User: The target is the bacterial antitermination protein NusB: MSQKYHFQAVIESAGGGGAFVIIPFDVEKVFGQKRVKIRATIDGEPYRGTLVRMGTPHHMLLVLKEIREKIGKSFGDEVTIEFEEDLETRQVVIPADLQQAFKAAPAAQAFFNRLSYSHQREYVNWIAEAKREQTRQSRIQRTIEMLIQGKSEH

The starting nanobody, numbered sequentially along its chain, is: EVQLVESGGGLVQPGGSLRLSCAASGFTFSSYTMAWYRQAPGKGRELVAGIALENFTGVADSVKGRFTISRDNAKNTLYLQMNSLRPEDTAVYYCAADRDNGGVEDEDFDYWGQGTLVTVSS

What is the site like?

Advisor: On NusB, it combines a hydrophobic patch around Met54, Leu62 and Leu64, a glycine-rich turn around Gly18, and basic residues including Arg35, Arg53, Arg68 and Arg90. All structures and outcomes here are computed, and none rests on a binding measurement.

User: What does Phe56Val in the binder's CDR2 do?

Advisor: It gives a predicted gain and becomes the parent sequence, the baseline for comparison. The starting design has no reliable placement, whereas Val56 rests against target Ala14, Gly18 and Leu62. A compact hydrophobic group probably fits there more easily than a ring.

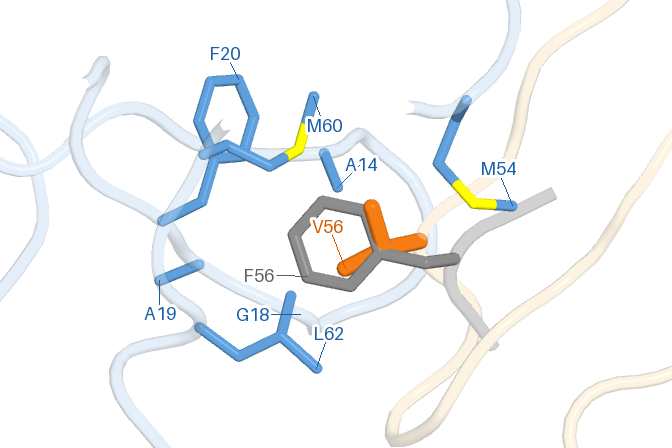
Phe56Val near target Ala14, Gly18 and Leu62, with the old side chain gray, the new one orange and target residues blue. Each close-up shows one of several predicted models, with close polar atoms joined by dashes; the text counts only contacts that most of the models share.

User: And Glu54Asp, in the same loop?

Advisor: This variant ranks lower, so Glu54 stays. Both residues hydrogen-bond to the target backbone at Gly18 and Lys65, touch Leu64 and form a salt bridge with Arg68. The shorter aspartate loses packing against target Lys65, suggesting that reach matters alongside charge.

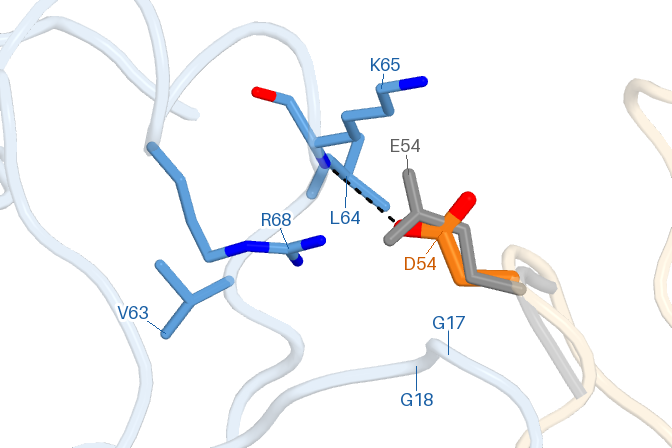
Glu54Asp near target Gly18, Leu64, Lys65 and Arg68.

User: What about Glu107Asp in CDR3?

Advisor: Predicted binding is essentially unchanged, and the swap is not kept. Neither residue makes a lasting contact with NusB, which may be why length matters little.

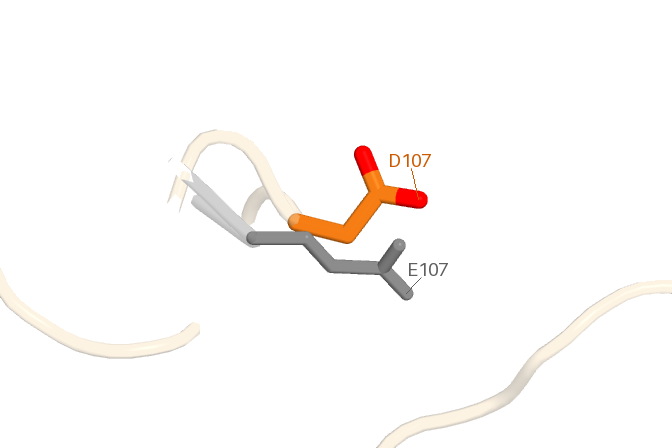
Glu107Asp, with no target residue close enough to draw.

User: How does Glu54Tyr fare?

Advisor: It brings a large predicted loss, leaving the parent sequence in place. The variant cannot be placed with confidence. A bulky, neutral ring cannot reproduce glutamate's salt bridge to target Arg68, a plausible cause.

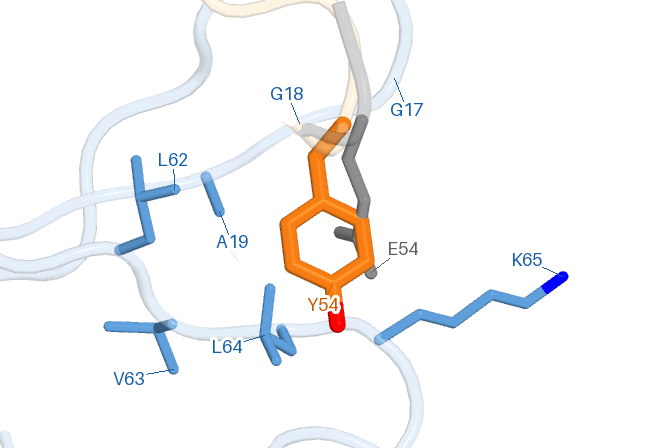
Glu54Tyr near target Gly18, Leu64 and Lys65.

User: What happens with Asp100Gly in CDR3?

Advisor: It is predicted to weaken binding and is dropped. Asp100 pairs with target Arg35 and Arg90, and its backbone hydrogen-bonds to Thr50; with glycine, the binder's position is uncertain. Lost charge and added flexibility could both contribute.

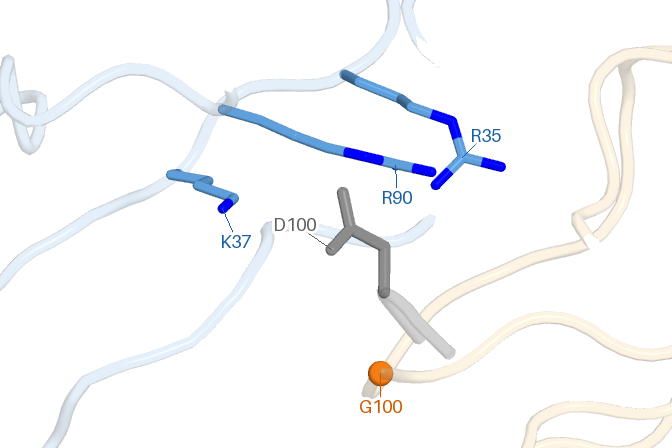
Asp100Gly near target Arg35, Lys37 and Arg90.

User: And Gly103Asn, further along CDR3?

Advisor: Predicted binding is improved, and Asn103 joins Val56 in the parent sequence. Glycine only grazes NusB, while asparagine lies against target Lys34 and Arg53 and hydrogen-bonds to His59 and the Lys34 backbone.

Binder Gly102 and Glu105 also gain backbone hydrogen bonds, and Asn101 meets target Arg35, although binder Leu53 leaves target Leu64. The polar side chain may help seat the whole loop.

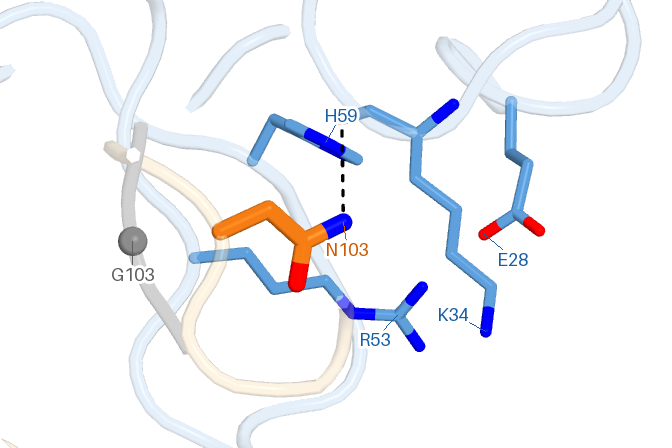
Gly103Asn near target Lys34, Arg53 and His59.

User: What if Arg99Ser, Asn103Gly and Asp106Glu come together in CDR3?

Advisor: The variant ranks about level and is not adopted. Ser99 removes a positive charge near target Arg90 and Arg121 and hydrogen-bonds to Ser118. However, Gly103 gives up asparagine's hydrogen bonds, and Glu106 loses aspartate's contacts with target Lys34 and Arg35. Opposing effects may cancel.

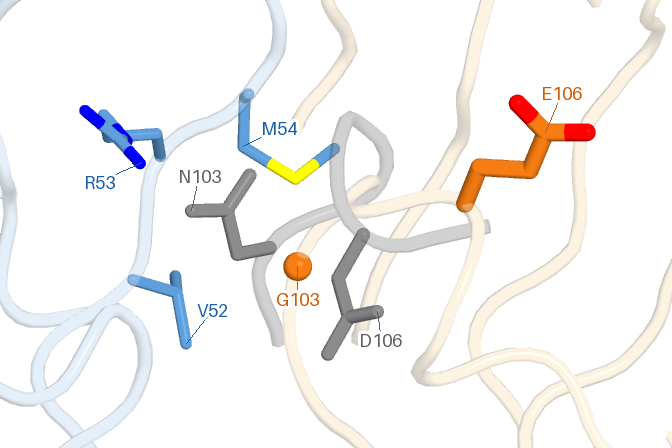
Asn103Gly and Asp106Glu, with target Val52, Arg53 and Met54.

User: What does Gly58Ile do in CDR2?

Advisor: Predicted binding is sharply reduced, so glycine stays. Gly58 just brushes target Met54, and the variant has no dependable binding arrangement. Isoleucine may crowd the interface or strain the backbone.

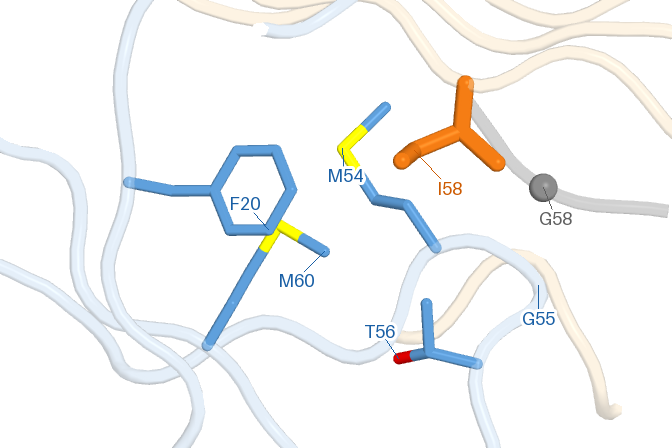
Gly58Ile near target Phe20, Met54 and Met60.

User: And Ala52Val, also in CDR2?

Advisor: It ranks far lower and is set aside. Either side chain sits against target Val52 and Met54, so local contacts do not explain the loss. Elsewhere, CDR3 gains salt bridges but loses hydrogen bonds to target Lys34, His59 and Ser118, so the extra bulk may shift the binder.

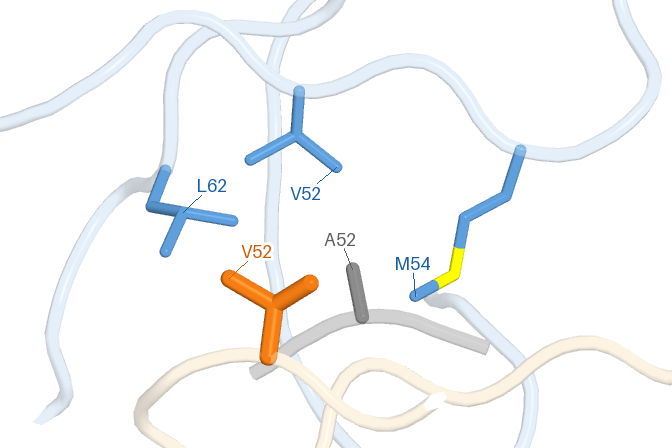
Ala52Val near target Val52, Met54 and Leu62.

User: How about Asp100Gly, Asn101Ile and Glu105Gly in CDR3?

Advisor: The predicted loss is large, and none is retained. The original residues contact target Arg90, Arg35, Lys34 and Arg53, whereas the variant has no convincing placement. Removing acids opposite this basic surface probably hurts, though each swap's share is unknown.

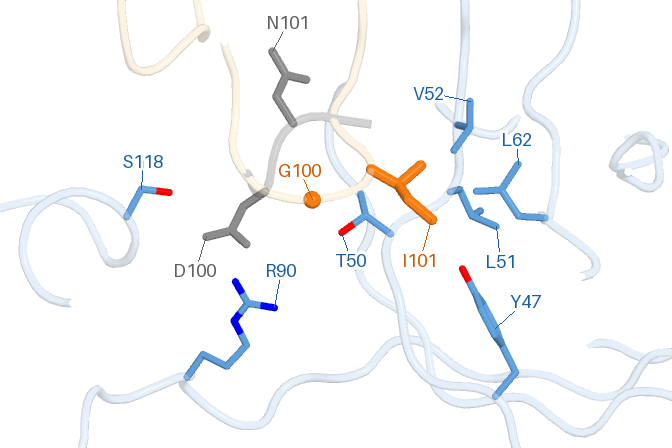
Asp100Gly and Asn101Ile, with target Thr50, Val52 and Arg90.

User: What about Leu53Phe and Glu54Ile in CDR2, with Val104Ser in CDR3?

Advisor: Together they are predicted to weaken binding greatly, so the parent sequence stands. No reliable complex emerges. The swaps enlarge a residue that skims target Leu62, remove the acid facing target Arg68, and put a polar group where valine covers target Met54. Any of these might be responsible.

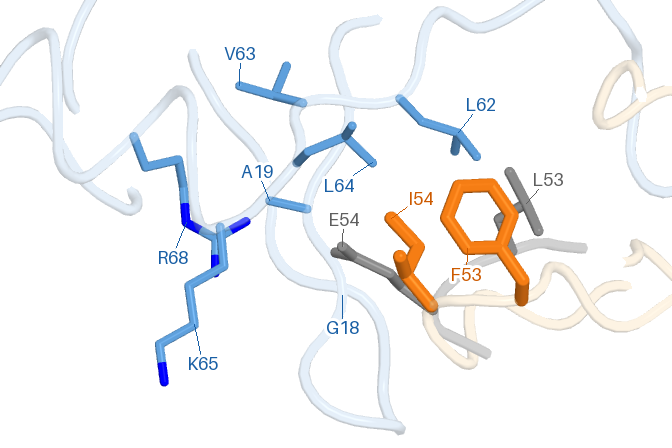
Glu54Ile and Leu53Phe, with target Leu62, Leu64 and Arg68.

User: And Asn55Tyr, Thr57Ile and Gly102Phe, across those same loops?

Advisor: This variant ranks much lower and is discarded. In the parent sequence, Asn55 touches target Gly16, Thr57 grazes target Met54, and Gly102 bonds backbone to backbone with target Arg53. The variant's placement is unresolved, perhaps because its larger side chains lack room.

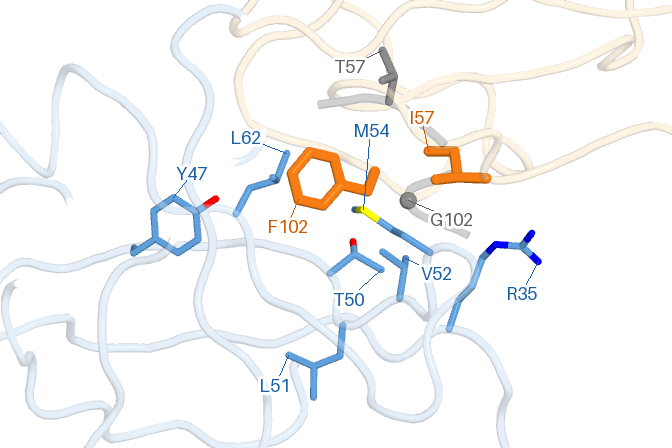
Gly102Phe and Thr57Ile, with target Arg35, Val52 and Met54.

User: What does Asp100Ser do alone?

Advisor: Predicted binding is greatly reduced, and Asp100 remains. Its salt bridge to target Arg90 is unavailable to serine, and the variant finds no clear orientation. Since glycine also ranks lower, the negative charge seems important.

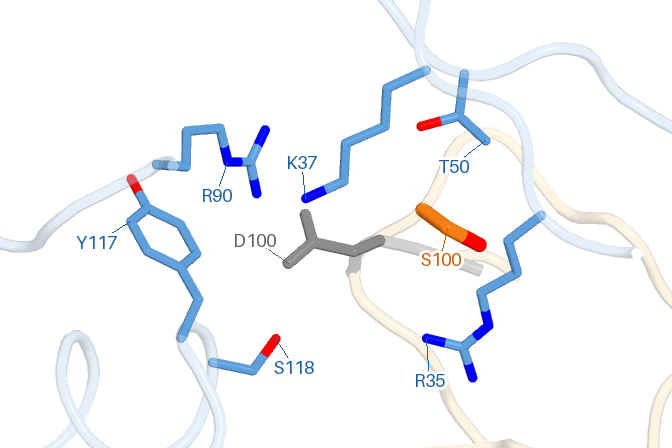
Asp100Ser near target Arg35, Thr50 and Arg90.

User: How do Gly50Phe and Val56Met in CDR2 fare with Val104Tyr?

Advisor: They produce a large predicted loss and are not carried forward. Gly50 lightly touches target Met54, Val104 lies against it, and Val56 nestles by target Met60 and Leu62. The variant has no trustworthy fit, possibly because the swaps together overfill this patch.

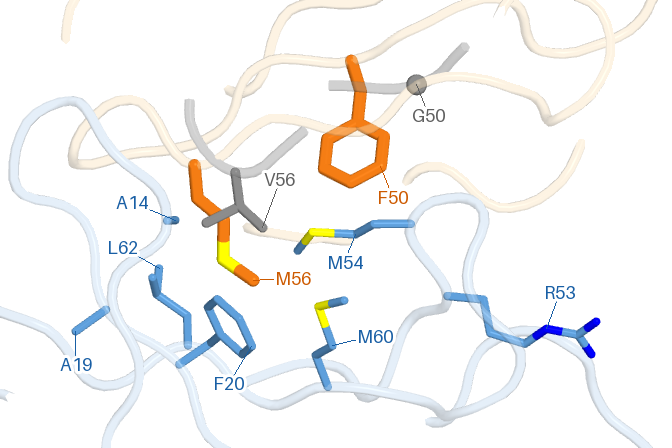
Val56Met and Gly50Phe, with target Met54, Met60 and Leu62.

User: What about Gly26Asn in CDR1?

Advisor: The ranking hardly moves, and Gly26 is kept. Glycine has only a glancing contact with target Glu122 and asparagine has no consistent partner, suggesting a peripheral position.

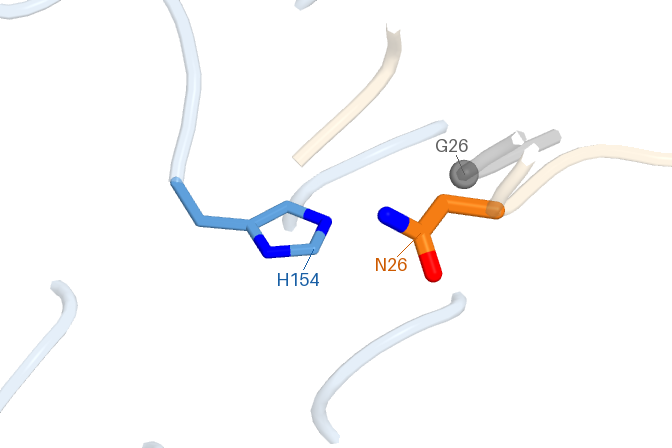
Gly26Asn near target His154.

User: And Thr33Leu in CDR1, with Asn55Asp and Asn103Asp?

Advisor: The combination is predicted to strengthen binding and becomes the parent sequence. Leu33 packs against target Met54, which threonine scarcely reaches. Asp103 keeps the hydrogen bond to target His59 and adds a salt bridge with Arg53, though its bond to the Lys34 backbone goes.

Asp55 has less contact with target Gly16, and binder Glu105 now sits near the like-charged target Glu28. Better packing and charge pairing plausibly outweigh these costs, but no single swap can take the credit.

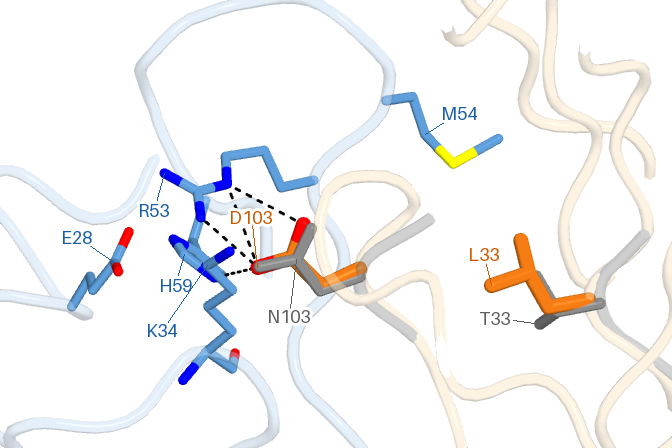
Asn103Asp and Thr33Leu, with target Lys34, Arg53, Met54 and His59.

User: What does Asn101Ser do in CDR3?

Advisor: It ranks lower, so Asn101 stays. Both residues touch target Arg35, but only asparagine hydrogen-bonds to it. Serine is probably too short.

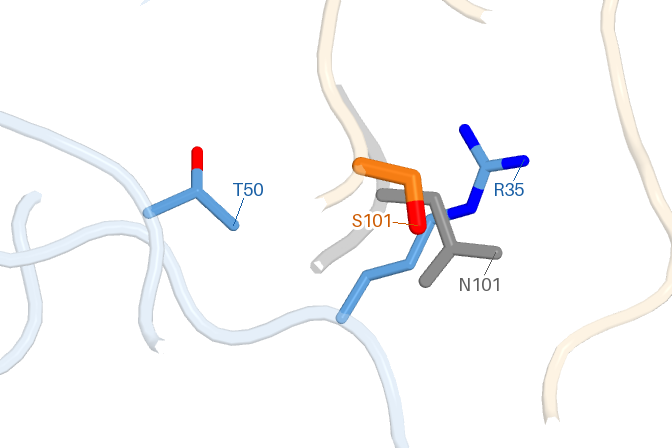
Asn101Ser near target Arg35 and Thr50.

User: And Tyr32Glu in CDR1?

Advisor: Predicted binding is about the same, and the parent sequence keeps Tyr32. Tyrosine hydrogen-bonds to target Glu122, while glutamate makes no stable contact, so that bond appears dispensable.

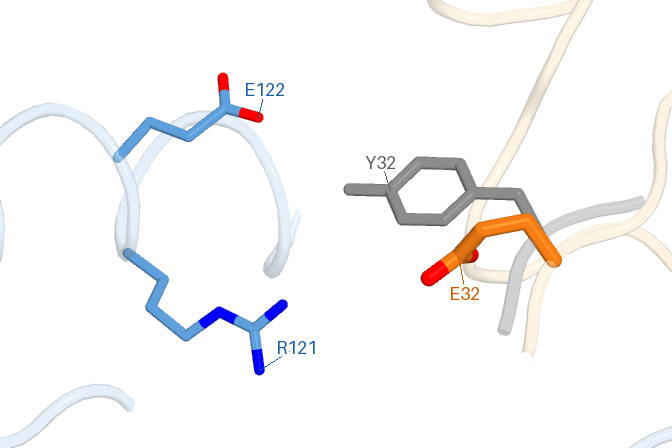
Tyr32Glu near target Arg121 and Glu122.

User: Which design ranks highest overall?

Advisor: The one carrying Thr33Leu, Asn55Asp, Phe56Val and Gly103Asp relative to the start: EVQLVESGGGLVQPGGSLRLSCAASGFTFSSYLMAWYRQAPGKGRELVAGIALEDVTGVADSVKGRFTISRDNAKNTLYLQMNSLRPEDTAVYYCAADRDNGDVEDEDFDYWGQGTLVTVSS

It ranks far above the starting design, and its interface is predicted with moderate confidence.

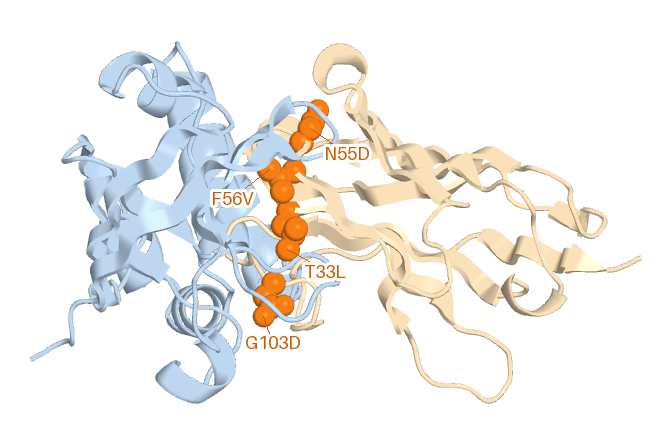
The whole final complex, with the target pale blue, the binder pale orange and side chains that differ from the start as orange spheres.

User: What does this target want from a binder?

Advisor: The predictions favor acids placed against NusB's arginines: binder Glu54 at Arg68, Asp100 at Arg90 and, with less direct support, Asp103 at Arg53. Target Arg35 takes a hydrogen bond from binder Asn101 and salt bridges from Asp98 and Asp106, while the backbones of binder Gly102 and Val104 pair with that of target Arg53.

Over target Met54 and Leu62, they favor small to medium hydrophobic side chains: binder Leu33, Ala52, Val56 and Val104. They argue against extra bulk at binder positions 52 and 58, phenylalanine at 56, shorter side chains at 54 and 101, and loss of the negative charge at 54 or 100.